Substitutions in a minibinder modelled against a deazaflavin-dependent nitroreductase

This site asks a binder to cover aromatic side chains, meet the backbone groups of glycine-rich loops and accommodate charges of both signs. It belongs to a nitroreductase family deazaflavin-dependent oxidoreductase from Terrabacteria group bacterium ANGP1. All structures and outcomes here come from a structure prediction model, and none has been tested experimentally.

Target sequence, possibly one domain of the protein: MADWNASVIDDFHAKRGKGIGPWGDNLLLLTTRGAKSGQLRTTPLVYHRDGERYVIAASKGGAPTHPGWYHNLVKYRAAEIEVGTEKFKVRATPIPKGVERDRLYEAHGNVFAGFRDYPKKTKRIIPVVILERIR

Starting binder, 90 residues: MTIKELIEALDGNLSVEEKLKLVIEFYEKHGGGAGEPSENLVKYGKNPKNEKRIRREYKKYRKKAKKDPKYAPFFIAFAIAYLAMELKNQ

Computed backbone of the complex, before any changes:
């Protein structure tokens, strides 16, 4: 089976992270170390900015379980992201529940309105992850 | 279900609503295109400003995905948008 993400990643690089499918310019590539395998995996994700921070949500398109990259970031609080043509290391702060999660998730839904309807389809609380550039 | 089987079902006699449900189920099985819920793609599809782009990209990626399943993420995303657009236009 072909890697589901490979063509999205290829297009991201070819277009310098802009104009990617229906996601437009709102896509980053997240590279995490696998919690069990130790192997690097790269996943394209929609994101929004919270000041200089990047925010992603562990929605997994409606699935009842958290995505693998979320578990990887819980174990390894560091990752690499690619935004546009810049690739840099980030510190990852998972926020699985609570008032801060709720605030950031609502902000995510202000940018990507479909996230507002998504909690109606699942009993799991969708974590958010704050990604901050390490300098 | 394979991408070829999905395309065959979309060419069949299902209603637009039934086709959209089928494509959304496929999208969710694979964890979403860029991790986003399908509702984002539905809203994108229902925005008339996107109609020309959706028709062009859906045609393009349907052809590509039929030949090479690595294009499934783009095909599925634009299929949701296309079917949402068609449903709106009924």
């Amino acid at each position: 089976m072909a890697d589901w993400n490979a063509s999205v990643i290829d297009d991201f690089h070819a277009k310098r992270g802009k104009g990617i499918g229906p996601w437009g310019d709102n896509l980053l590539l997240l590279t995490t170390r696998g919690a069990k395998s130790g192997q690097l995996r790269t996943t394209p994700l929609v994101y929004h900015r919270d000041g200089e921070r990047y925010v992603i949500a562990a929605s997994k398109g409606g699935a009842p379980t958290h995505p693998g990259w979320y578990h990887n970031l819980v174990k390894y609080r560091a990752a690499e992201i690619e935004v546009g043509t810049e690739k840099f290391k980030v510190r990852a702060t998972p926020i699985p529940k609570g008032v801060e999660r709720d605030r950031l998730y609502e902000a995510h839904g202000n940018v990507f309105a479909g996230f507002r309807d998504y909690p109606k389809k699942t009993k799991r609380i969708i974590p958010v992850v704050i990604l901050e550039r390490i300098r | 279900m394979t991408i070829k089987e999905l395309i065959e079902a979309l060419d069949g006699n299902l209603s637009v609503e039934e086709k959209l449900k089928l494509v959304i189920e496929f999208y969710e099985k694979h964890g979403g295109g860029a991790g986003e819920p399908s509702e984002n793609l539905v809203k994108y599809g229902k925005n008339p400003k996107n109609e020309k782009r959706i028709r062009r990209e859906y045609k393009k990626y349907r052809k590509k995905a039929k030949k090479d399943p690595k294009y499934a993420p783009f095909f599925i995303a634009f299929a949701i948008a296309y079917l949402a657009m068609e449903l709106k236009n009924q």

Binder helices 2 and 5 flank target W4, the loop after helix 2 crosses target W23 and V46, and helix 3 lies along target F112 to K121. Each variant carries two binder substitutions and is compared with the working design, the best so far, which is initially the starting binder.

With G33->Y and I76->V, predicted binding is reduced, and the variant has no reliable pose. Loop residue G33 only grazes target N5, W23 and P44, while I76 in helix 5 rests on target W4. Tyrosine may fit the loop poorly, or the shorter valine may cover less of the tryptophan.

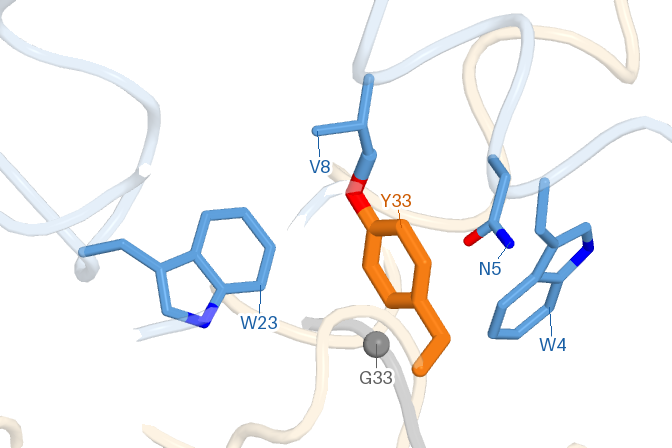
G33->Y near target W4, N5, V8 and W23, with the old side chain gray, the new one orange and target residues blue. These views use one predicted model apiece and draw its polar contacts as dashes; the text follows the consensus of the predictions, so the two can differ.

The variant with N40->D and Y71->R is predicted to bind far worse and cannot be placed with confidence. N40 in helix 3 packs against target F112 and G114 and hydrogen-bonds to the G114 backbone, whereas Y71 in helix 5 merely brushes target S7. Both substitutions introduce charge, and the contacts do not show which is responsible.

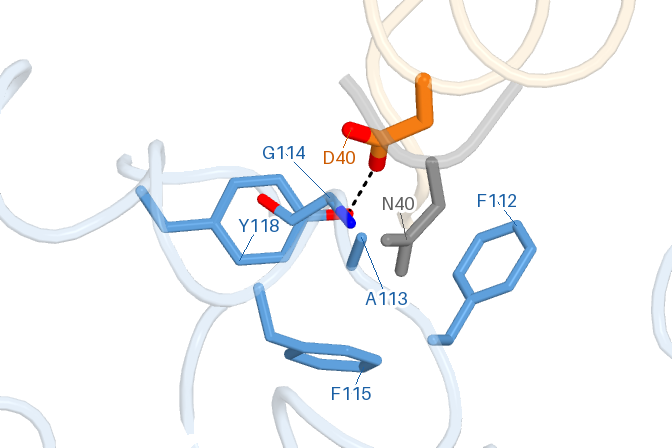
N40->D beside target F112, G114, F115 and Y118.

E36->V with R53->I reduces predicted binding and leaves the pose uncertain. Loop residue E36 hydrogen-bonds to target W23 and lies against W23, V46 and F115, and R53 in helix 4 hydrogen-bonds to the target G21 backbone. Neither branched hydrocarbon replacement can form such bonds or reach as far.

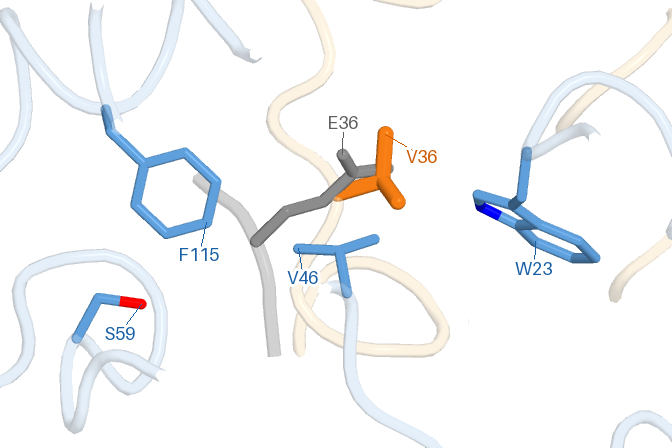
E36->V among target W23, V46, S59 and F115.

Combining R53->Q with I76->L greatly reduces predicted binding, and no dependable pose emerges. Glutamine can donate a hydrogen bond but may be too short to reach target G21. Leucine keeps the volume of isoleucine while presenting a different shape to target W4, so either change could matter.

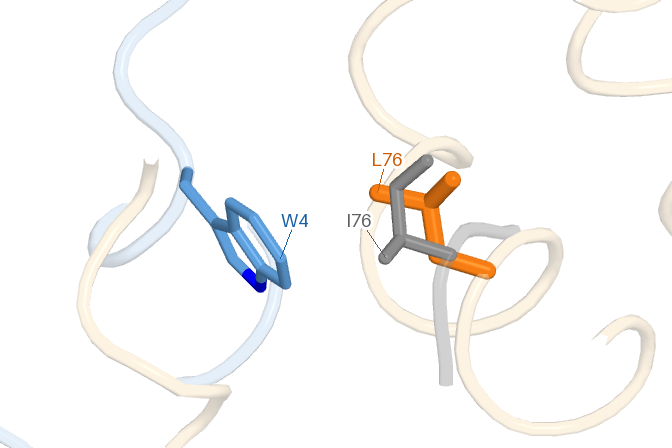
I76->L next to target W4.

For G32->N with N40->S, the prediction is much worse binding, with no settled placement. Loop residue G32 sits loosely near target W4, K60 and G61. Serine at binder position 40 may fall short of target F112 and G114, or asparagine may alter the path of the loop.

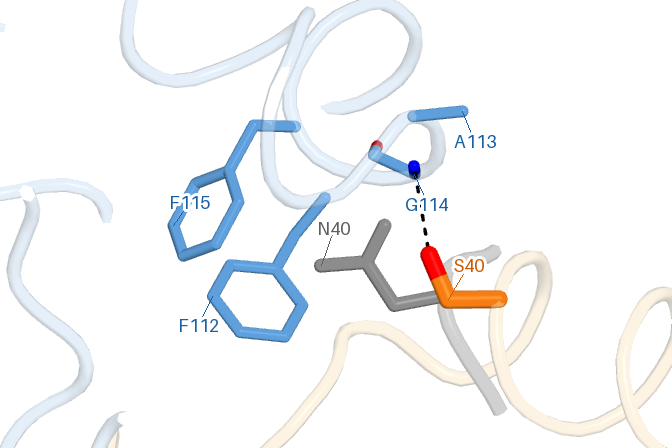
N40->S beside target F112, A113, G114 and F115.

A77->N and F78->Q together are predicted to bind far worse, and the pose is unreliable. In helix 5, A77 packs against target P22 and W23, and F78 against target G21 and P22. Polar amides are probably poor replacements over the nonpolar proline and tryptophan rings.

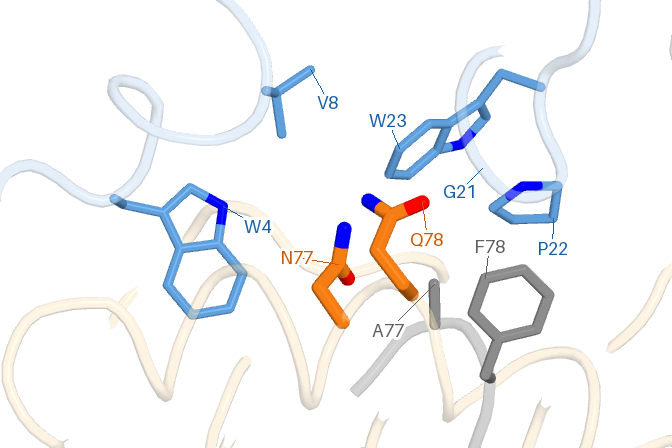
F78->Q and A77->N near target G21, P22 and W23, with the variant laid onto the earlier design's pose.

Predicted binding is sharply reduced by E28->A with E39->R, and the model finds no convincing complex. E28 in helix 2 and E39 in helix 3 each form a salt bridge with target K121. Removing both acids at once, and putting a positive charge near the lysine, may account for the loss.

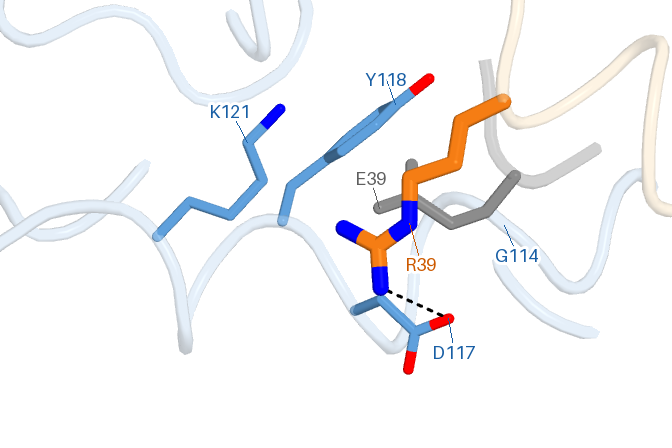
E39->R near target G114, D117, Y118 and K121.

A variant carrying G31->L and E39->D is predicted to bind much worse, again without a trustworthy pose. Loop residue G31 makes a backbone hydrogen bond with target G61, and leucine may crowd this close approach. Aspartate keeps the charge that faces target K121, though on a shorter side chain.

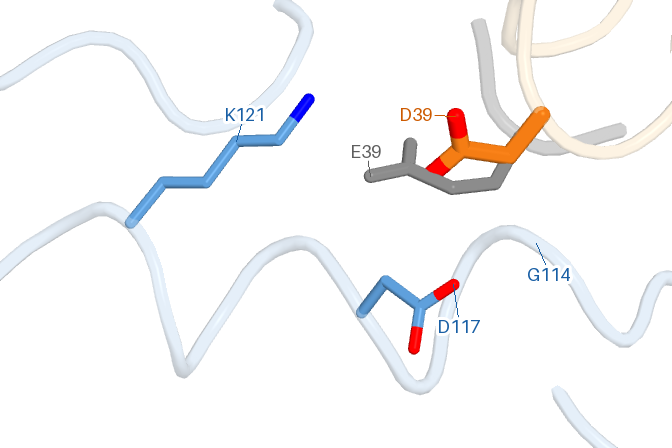
E39->D near target G114, D117 and K121.

With E36->I and P37->Q, the binder is predicted to bind worse and its placement is doubtful. Isoleucine, like valine earlier, branches next to the backbone and may fit poorly between target W23 and V46. Glutamine removes the proline ring that packs against target F115 and Y118.

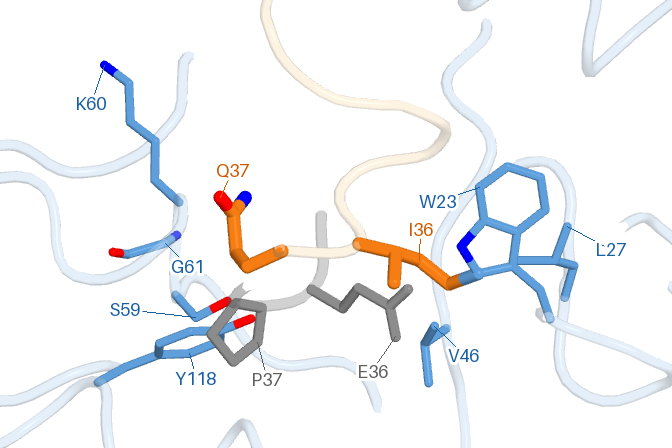
E36->I and P37->Q near target W23, V46, S59 and Y118.

H30->R paired with E39->S reduces predicted binding, leaving no well-defined pose. H30 in helix 2 lies against target W4, and serine at binder position 39 cannot form the salt bridge to target K121. Without a reliable structure, their effects cannot be separated.

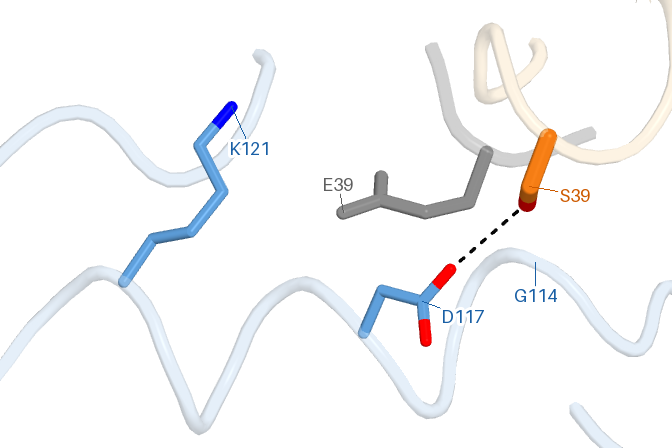
E39->S near target G114, D117 and K121.

With G33->L and P37->G, predicted binding is improved, and this variant becomes the working design. L33 packs against target W4 and W23, where glycine offered almost nothing, and a flexible aliphatic chain plausibly fits between these rings better than tyrosine. G37 gives up the proline's packing but makes a backbone hydrogen bond to target Y118. Elsewhere, binder Y27 meets target W4 and binder Y61 hydrogen-bonds to target K15, while binder A34 loses its contacts with target L45 and V46.

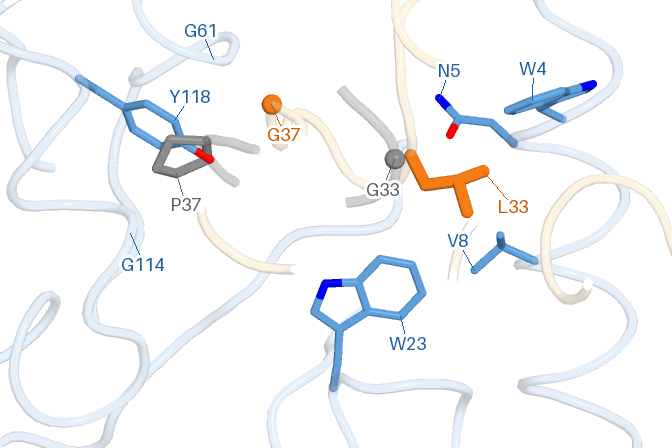
P37->G and G33->L with target W4, V8, W23 and Y118.

E39->K with K43->Y leaves predicted binding essentially unchanged, and neither is kept. K39 loses the salt bridge to target K121 but packs along target G114, D117 and Y118. Y43 in helix 3 trades a salt bridge with target D117 for a hydrogen bond. These two ion pairs appear replaceable in this setting.

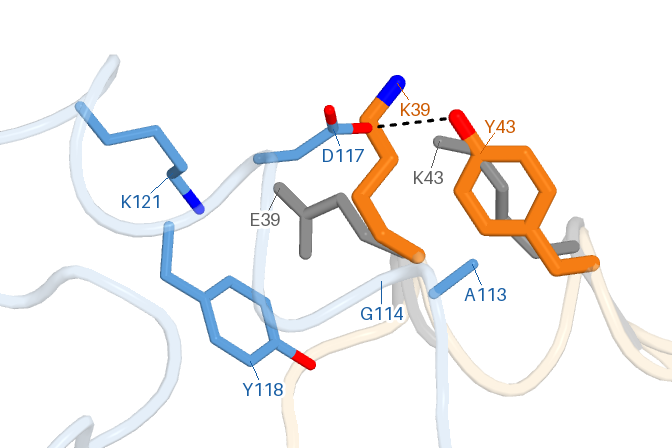
E39->K and K43->Y along target A113, G114, D117, Y118 and K121.

The variant with H30->R and G32->P is predicted to bind better and replaces the working design. R30 stays against target W4, though it loses the histidine's contact with target M1. P32 packs against target K60, binder L33 now also reaches target V8, and binder A34 gains contacts with target N5 and P44. Proline may stiffen the loop in a useful shape. H30->R previously appeared in a variant predicted to bind worse, so its own contribution is unclear.

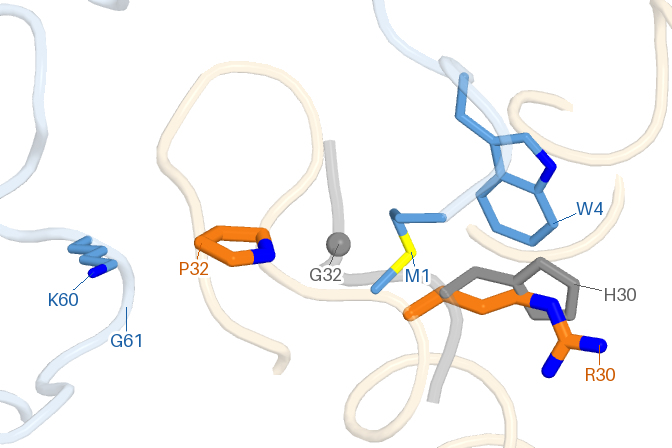
H30->R and G32->P near target M1, W4, K60 and G61.

E36->M together with N40->D improves predicted binding, and both are carried forward. M36 gives up the glutamate's current hydrogen bond to target Y118 and packs against target W23, V46 and F112, a nonpolar cluster that likely suits a long, unbranched chain. D40 keeps hydrogen bonds to target Y118 and the G114 backbone, loses one to the F115 backbone, and adds packing on F112. Binder A34 exchanges target N5 and P44 for L45 and a backbone bond with V46. The earlier loss with N40->D may therefore reflect Y71->R or the different loop.

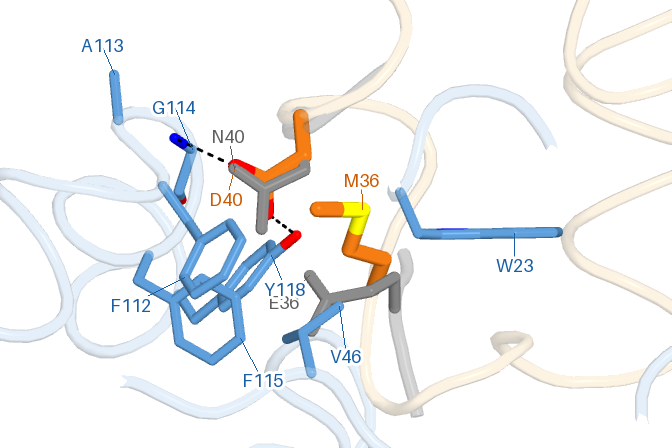
N40->D and E36->M among target W23, V46, F112, G114, F115 and Y118.

Predicted binding is about the same with E39->S and K43->E, so the working design stands. S39 replaces the salt bridge with hydrogen bonds to target D117 and K121. E43 loses the ion pair with target D117 and touches only target A113. The result again suggests that binder positions 39 and 43 are tolerant in the revised design.

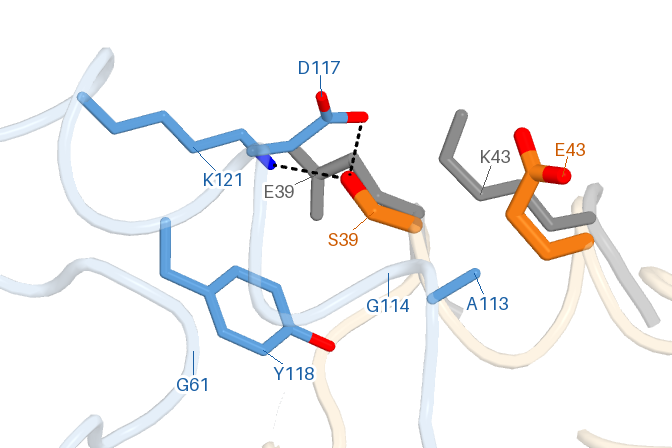
E39->S and K43->E near target A113, G114, D117, Y118 and K121.

D40->Q with P73->T is predicted to bind far worse. Q40 still reaches target F112 and the G114 backbone but loses the packing on F115 and the hydrogen bond to Y118, perhaps because it is too long. T73 in helix 5 stays on target W4 and hydrogen-bonds to target S7, yet binder F26 leaves W4 and binder A34 leaves target W23. Either substitution could cause this wider loosening.

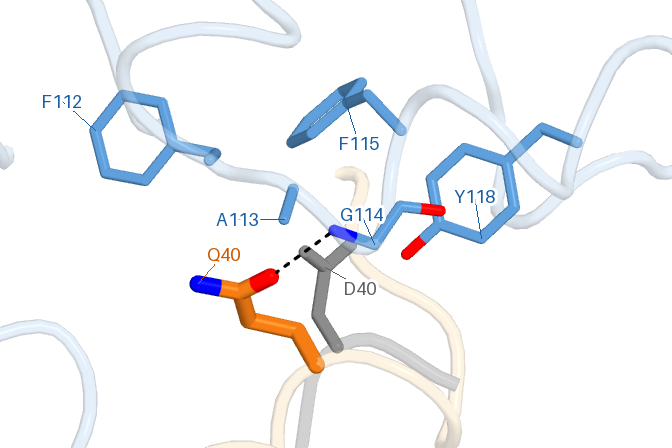
D40->Q beside target F112, G114, F115 and Y118.

With D40->I and K43->R, predicted binding is greatly reduced. I40 touches only target F112 and cannot make the aspartate's hydrogen bonds to target G114 and Y118. R43 keeps its charge but loses the salt bridge to target D117. Since other variants lose that bridge with little effect, position 40 is the likelier cause.

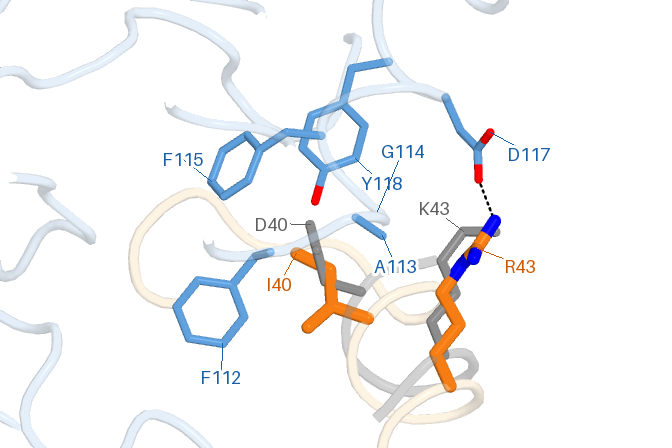
D40->I and K43->R near target F112, A113, G114, D117 and Y118.

The pair F26->V and R53->Q is predicted to bind much worse. V26 in helix 2 makes no stable target contact where phenylalanine packed against target W4. Q53 only skims target G19 and G21, without arginine's backbone hydrogen bond. The binder loop also shifts, losing contacts with target L45, V46 and S59 while gaining others. Both replacements seem too short, although their shares are unresolved.

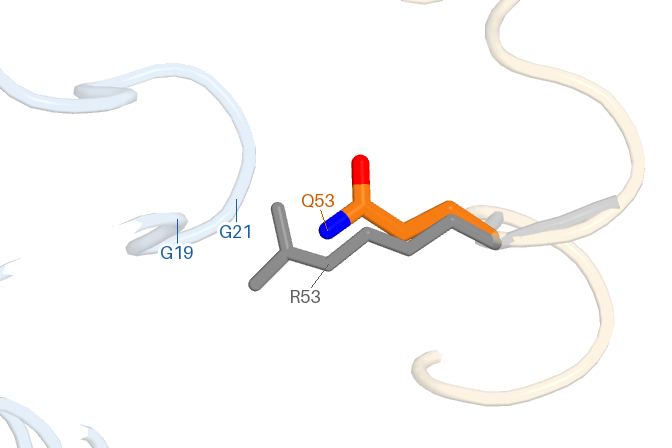
R53->Q near target G19 and G21, with the old binder laid onto the new pose.

The best design overall carries H30->R, G32->P, G33->L, E36->M, P37->G and N40->D. It is predicted to bind far better than the starting binder, with a confidently modelled interface.

Final sequence: MTIKELIEALDGNLSVEEKLKLVIEFYEKRGPLAGMGSEDLVKYGKNPKNEKRIRREYKKYRKKAKKDPKYAPFFIAFAIAYLAMELKNQ

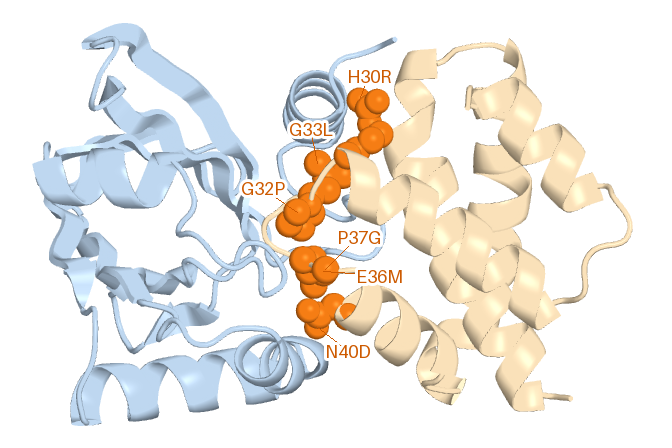
The final complex, with the target pale blue, the binder pale orange and side chains that differ from the start as orange spheres.

The predictions favor nonpolar cover for the target's tryptophans and proline. Binder F26, Y27, R30, A72, P73 and I76 surround target W4, binder L33, A34, M36 and F74 cover target W23, and binder L41, Y44, A77 and F78 meet target P22. In the binder loop, the favored pattern is proline at 32, leucine at 33, methionine at 36 and glycine at 37, with backbone hydrogen bonds to target V46, S59 and Y118. Binder position 40 appears to need a short hydrogen-bonding side chain, aspartate or asparagine, for target G114 and Y118, and position 53 a long donor such as arginine for the target G21 backbone. Positions 39 and 43 are more permissive in the revised design.

Because substitutions come in pairs, the cautions are provisional. The predictions disfavor smaller side chains at binder positions 26 and 53, leucine at 31, tyrosine at 33, valine or isoleucine at 36, serine, glutamine or isoleucine at 40, and polar amides at 77 and 78.